# Mutations in a nanobody designed against an actinomycete protein

The target was the mycothiol-dependent maleylpyruvate isomerase metal-binding domain-containing protein from Actinomycetes.

Target sequence: MEHEFDVLTGIERSVQMVGRLVAGIREEEWPAASPCEEWSVRDVLNHVVGGMRIFVAELTGRAPEAEHEADWLGLDPQGAFTEAAELDLAAWRGSDAMAGMVTISLGTLPASFAAVIHLLELVGHGVDLAVATEQIDLLDERLCEDVLELLAGMGGLDAYRVPGVFGSEVQVDSDALAHARLAGYLGRHAVPAPASVASWEVVAT

Starting nanobody, numbered sequentially along the chain: QLQLVESGGGLVQAGGSMRLSCAASRNISNWPVGWHRQAPGKQRELVAKIGRSRTEYADSVKGRFTISRDNTKNTVYLQMNSLKVEDTAVYYCAAEALILGGLYWGQGTQVTVSS

Modelled complex:
Amino acid sequence: MEHEFDVLTGIERSVQMVGRLVAGIREEEWPAASPCEEWSVRDVLNHVVGGMRIFVAELTGRAPEAEHEADWLGLDPQGAFTEAAELDLAAWRGSDAMAGMVTISLGTLPASFAAVIHLLELVGHGVDLAVATEQIDLLDERLCEDVLELLAGMGGLDAYRVPGVFGSEVQVDSDALAHARLAGYLGRHAVPAPASVASWEVVAT
Amino acid sequence: QLQLVESGGGLVQAGGSMRLSCAASRNISNWPVGWHRQAPGKQRELVAKIGRSRTEYADSVKGRFTISRDNTKNTVYLQMNSLKVEDTAVYYCAAEALILGGLYWGQGTQVTVSS
Repeated sequence: MEHEFDVLTGIERSVQMVGRLVAGIREEEWPAASPCEEWSVRDVLNHVVGGMRIFVAELTGRAPEAEHEADWLGLDPQGAFTEAAELDLAAWRGSDAMAGMVTISLGTLPASFAAVIHLLELVGHGVDLAVATEQIDLLDERLCEDVLELLAGMGGLDAYRVPGVFGSEVQVDSDALAHARLAGYLGRHAVPAPASVASWEVVAT
Repeated sequence: QLQLVESGGGLVQAGGSMRLSCAASRNISNWPVGWHRQAPGKQRELVAKIGRSRTEYADSVKGRFTISRDNTKNTVYLQMNSLKVEDTAVYYCAAEALILGGLYWGQGTQVTVSS
């Protein structure tokens, strides 16, 4: 029996998974390299929180407070995530949240498609955080598998790999764990990338 | 695939100026784009970055380098003034993917500053 994957349920599960990861990030880990090349743990979480806040604004008919690249974390990254996550879930649970249009970095899109992008951002960056902070055991491998199945059911990302939207797929063993297969499908290895930006950021402070 | 091609590098005397160009094969008007450099024997470092409304510079280049963008040409520029021998490096542009991060790199252009 084939079962439809509910994107909203996926978002809820991914927020819970990222929340557990964020709670476990130690102070010394914020500048650590992640699988996102040139992005530290802090940069990855800032991108997640910025995305949440932009979706909240778009789904509630308000202008976003800042562009995605702004500093959304401030002095309390874990508190910033907790607040953004609560607002994000409330916005997506609103009646007719999936019915409209939203404007994000990709442009103006149906909210139903933007929800899939949001899910991919949450789960994909959840893997990045887990790898960078040695919390792989907190990943929801079933959720990673469900997302891979969702993407396969949509015909994959090939129509959306139009230059610059997603990274090129990286080859990963077919018997690897789901989180590693998902990272490869999304264009990276599930290992920290060599750092260069993190080195100069430390020097600049 | 997005392709980035750097140009404008070469040999220049200390105190001189040079402008690098990073031409994109696709529209990158909304993309964060950075210029990085790697000197011999050193790690690659970010020197300048342009987003939609903000620019950032490494302390070592502030006041000397200017990053800019021409969206009609899908091109990002790095204007380098008051060049020093220490600016000698291969310069790369990198564009950040809009979804899930990640970088698209150019092949690099050599800048050599002679005394």

All structures and binding outcomes described here were computed, and none was measured in an assay.

## Trial 1: I99F

I99F, in CDR3, was predicted to make the binder far inferior to the starting design. I99 had rested against target residues L106, I117, E121, V165 and F166 and shared a backbone hydrogen bond with V165. With phenylalanine, no reliable binding arrangement emerged, suggesting that this largely hydrophobic site could not accommodate the ring. The starting design remained the current lead.

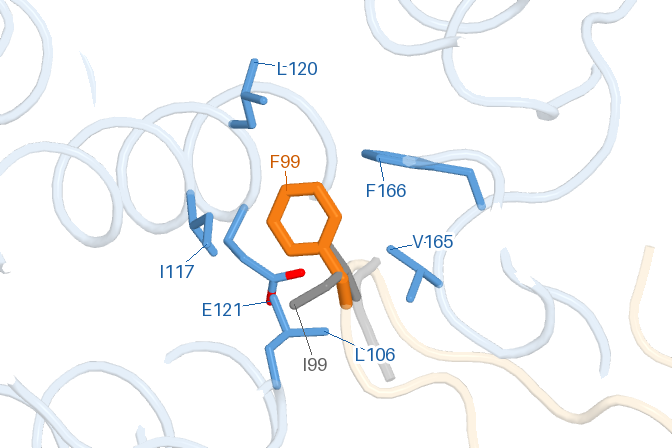
I99F beside target L106, I117, V165 and F166, with the old side chain gray, the new one orange and target residues blue. Each close-up shows one of several predicted models, with close polar atoms joined by dashes; some don't hold up in repeat predictions, and the text doesn't count them.

## Trial 2: G102H

The computed effect of G102H, in CDR3, on binding was favorable. Glycine had made no lasting contact, whereas histidine lay against target G167, presumably filling unused space. In the binder's framework, H36 and R44 gained hydrogen bonds to target S196 and Q43 met target V197, although I99 in CDR3 lost its backbone bond to target V165. This variant became the current lead.

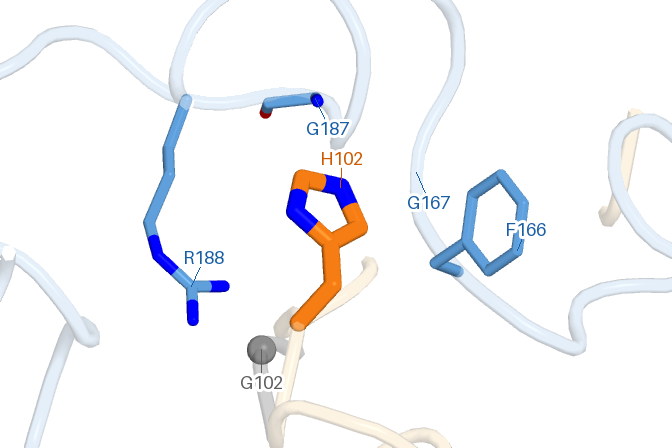
G102H with target F166, G167, G187 and R188.

## Trial 3: E56Y

According to the prediction, E56Y in CDR2 probably impaired binding severely. E56 had leaned on target W200, but tyrosine found no stable partner. Binder R44 lost a salt bridge to target E38, and both framework hydrogen bonds to target S196 disappeared. Binder H36 now bonded to E38, but binder E96 came close to that same negative charge. The cost may have come from this wider rearrangement, and E56 was retained.

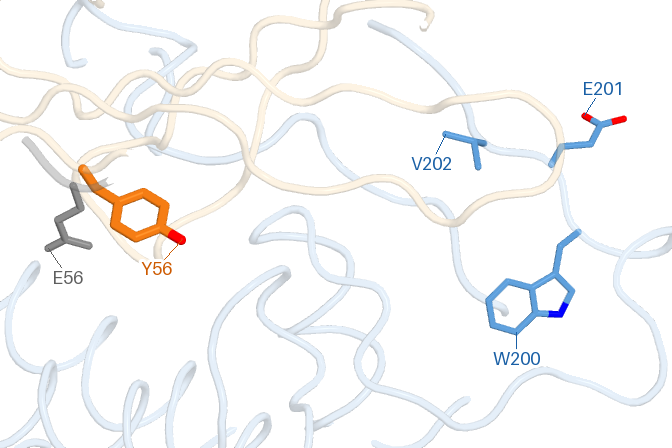
E56Y with target W200, E201 and V202.

## Trial 4: L98N

In silico, L98N in CDR3 lowered affinity sharply. Leucine had packed against target S105 and L106, and the asparagine variant could not be placed on the target with confidence. The two side chains are similar in size, so the loss of hydrophobic character was the likely cause. The current lead was unchanged.

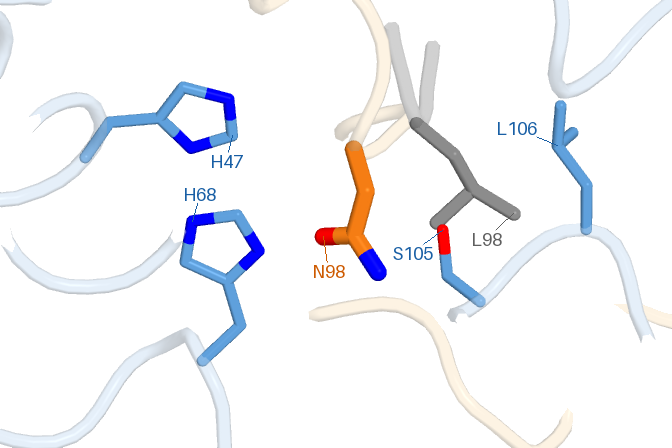
L98N with target H47, H68, S105 and L106.

## Trial 5: E96R

The E96R variant was expected to bind more tightly than the current lead. At this CDR3 position, glutamate had hydrogen-bonded to target W39. Arginine instead lay against W39 and bonded to the backbone of target E37. A positive side chain plausibly suited the target's acidic E37 and E38 better than another negative one. E96R joined G102H in the current lead.

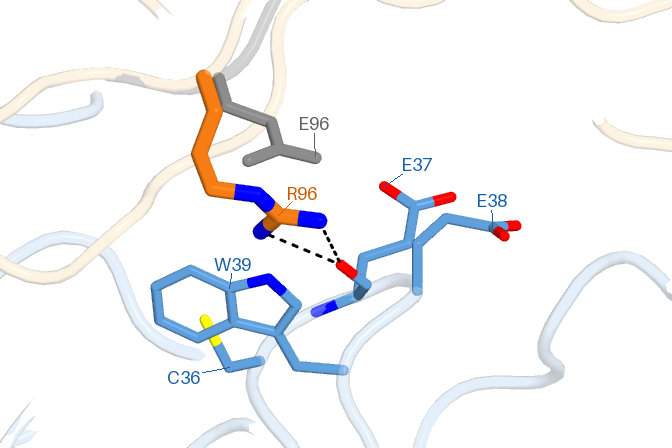
E96R with target C36, E37, E38 and W39.

## Trial 6: R52E

R52E, in CDR2, left predicted binding about on par with that of the current lead. Both side chains rested on target E67. The mutation added a backbone hydrogen bond to E67 but also brought two negative charges together, and these effects may have cancelled. R52 was kept.

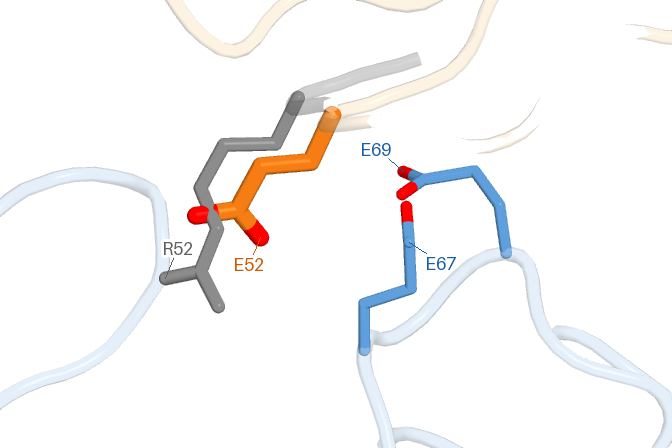
R52E with target E67 and E69.

## Trial 7: A97D

For A97D, in CDR3, the modelled effect on binding was strongly unfavorable. Alanine had only grazed target G164 and V165. Aspartate made no persistent contact, and the binder adopted a different pose. A larger, charged group was perhaps incompatible with the original seating of the loop, so even a position with little contact could matter. A97 stayed.

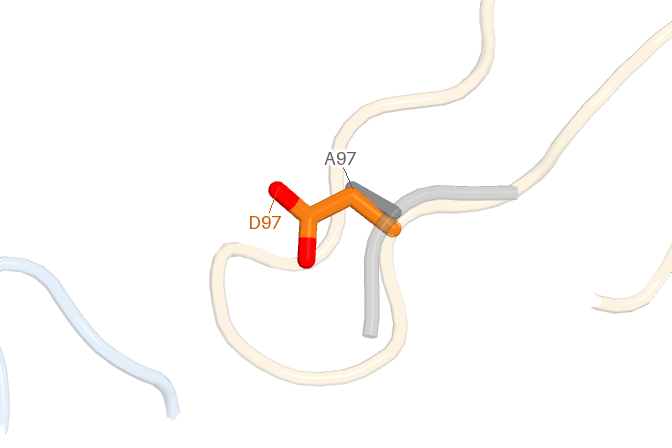
A97D with the old binder laid onto the new pose, where no target residue is near enough to be drawn.

## Trial 8: H102G

H102G, which restored the starting residue in CDR3, was predicted to impair binding greatly. The contact with target G167 vanished. So did the hydrogen bonds from binder Q1 and Y104 to the backbone of target V162 and G164, respectively, and the packing of binder R26 against target P163. Histidine thus appeared to help seat the binder along this target loop, and it was retained.

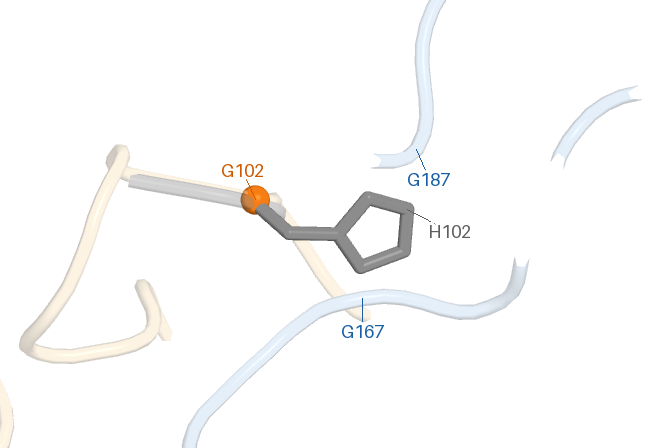
H102G with target G167 and G187.

## Trial 9: G101Q

In silico, G101Q in CDR3 reduced affinity by a wide margin. Glycine had merely brushed target C36 and W39, while glutamine packed against both, reached target H47 and H125, and hydrogen-bonded to H47. Binder H36 gained a hydrogen bond to target E38, and binder Q1 lost its backbone bond to target V162. These mostly added contacts did not explain the result, though crowding was one possibility. G101 was kept.

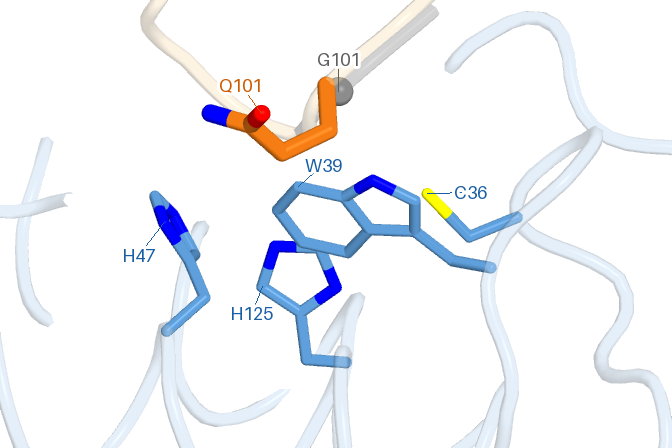
G101Q with target C36, W39, H47 and H125.

## Trial 10: L103R

The L103R variant was expected to bind far more weakly than the current lead. This CDR3 leucine had covered target E37 and E38. Arginine still packed against E37 and formed a salt bridge with E38, while binder Q1 lost its backbone bond to target V162. The charge pair apparently could not replace the fit of leucine, even beside an acidic loop. The mutation was dropped.

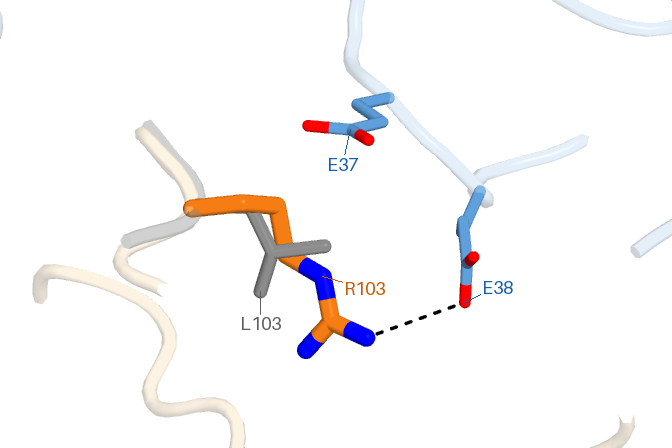
L103R with target E37 and E38.

## Trial 11: R54V

In predicted binding, R54V in CDR2 made the binder superior to the current lead. Arginine had only skimmed target E67 and A70, whereas valine packed against E67 and formed a backbone hydrogen bond with it. Binder R52 gained backbone bonds to target E67 and E69, and binder R26 gained contact with target V162. The compact side chain may have let CDR2 settle closer. R54V was carried forward with G102H and E96R.

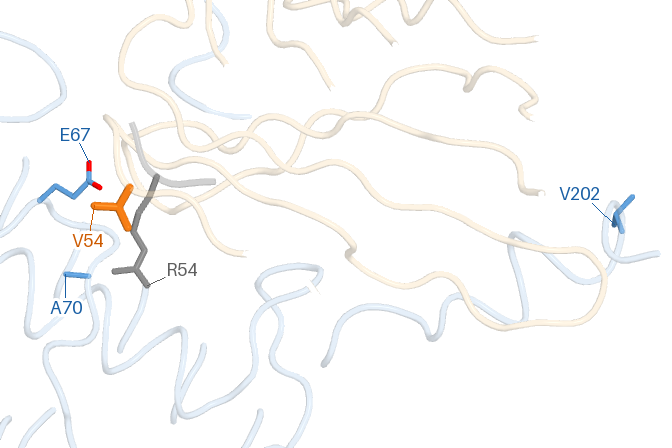
R54V with target E67, A70 and V202.

## Trial 12: P32A

The computed effect of P32A, in CDR1, on binding was unfavorable. Alanine preserved the contact with target E69, and binder I99 gained one with target E121, but binder R52 lost its backbone bond to E69. The rigid proline ring may have helped to position the neighboring loops. The current lead kept P32.

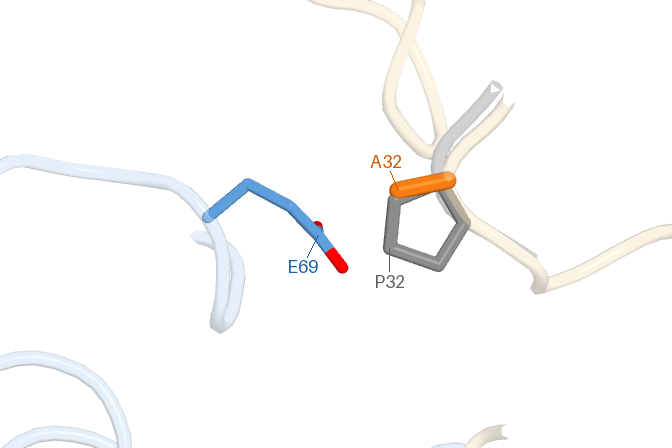
P32A with target E69.

## Trial 13: V54K

As modelled, V54K in CDR2 probably impaired binding. Valine's packing and backbone bond with target E67 gave way to a glancing contact. Binder R52 lost its bond to target E69 and binder R26 its hold on target V162, although binder H36 gained a hydrogen bond to target E38. Lysine and arginine both trailed valine, suggesting that compact shape mattered more here than complementary charge. V54 remained.

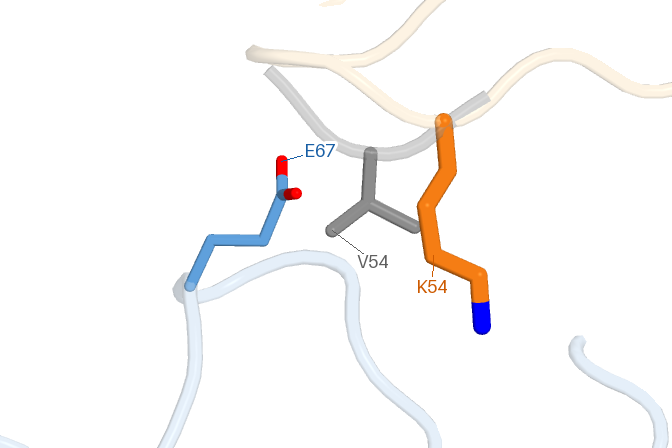
V54K with target E67.

## Trial 14: L98F

In silico, L98F in CDR3 lowered affinity. Phenylalanine touched target S105 and L106, as leucine had. However, binder Q1 and R26 lost their contacts with target V162, while binder L2 and W31 met target P163 and binder R44 packed against target S196. The ring seemingly preserved hydrophobic contact at the price of shifting the binder, a smaller penalty than asparagine had incurred. L98 was retained.

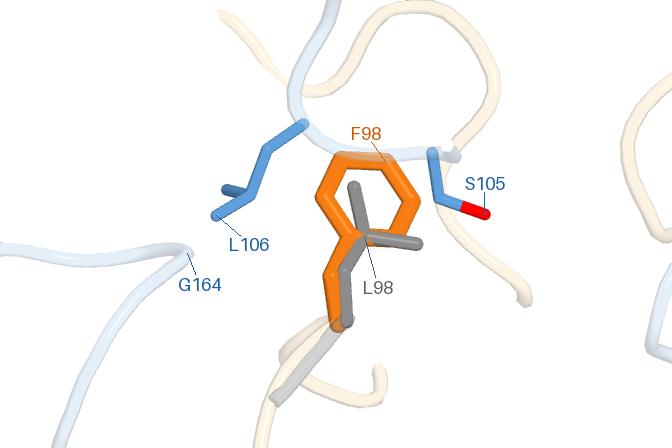
L98F with target S105, L106 and G164.

## Trial 15: I99K

The I99K variant was expected to bind much more weakly than the current lead. This CDR3 isoleucine had nestled among target L106, I117, V165 and F166, and with lysine no dependable model of the complex was obtained. Burying a charge there would presumably be costly. Together with I99F, this suggested a site selective for both shape and nonpolar character. The mutation was not kept.

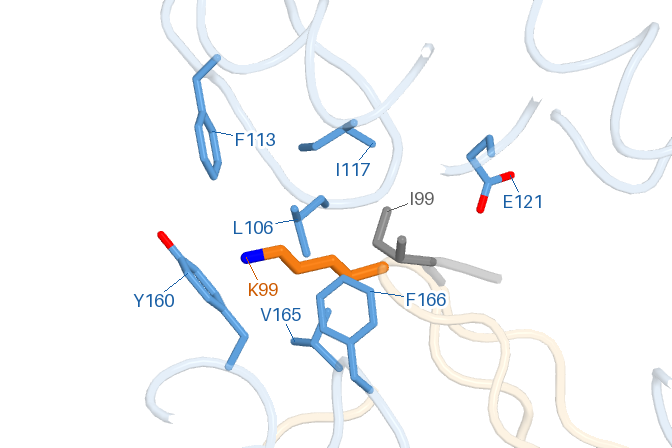
I99K laid onto the earlier design's pose, with target L106, I117, E121, V165 and F166.

## The final design

The best design overall carried E96R, G102H and R54V, and its predicted binding was far better than that of the start.

Final sequence: QLQLVESGGGLVQAGGSMRLSCAASRNISNWPVGWHRQAPGKQRELVAKIGRSVTEYADSVKGRFTISRDNTKNTVYLQMNSLKVEDTAVYYCAARALILGHLYWGQGTQVTVSS

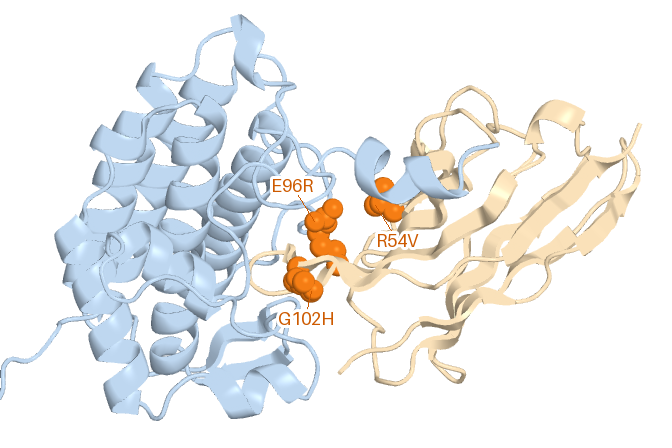
The whole final complex, with the target pale blue, the binder pale orange and the side chains that differ from the start as orange spheres.

## What the predictions favored

CDR3 carried most of the modelled interface. The predictions favored aliphatic side chains at its center, with L98 against target S105 and L106, and I99 among target L106, I117, V165 and F166. Binder L100, which was never varied, lay against target E121, G124, H125, F166 and L186. Histidine was preferred to glycine at binder position 102, beside target G167.

Charge preferences depended on position. Along the target loop from E37 to W39, the predictions favored arginine at binder position 96 but leucine at 103. Near target E67 and E69, they favored a compact valine at binder position 54 and proline at 32, while position 52 tolerated either charge.

The mutations to avoid, by these predictions, were aromatic or polar replacements at binder positions 98 and 99, long positive side chains at 54 and 103, and tyrosine in place of E56. Binder A97 and G101 were best left small, as far as one trial at each could show.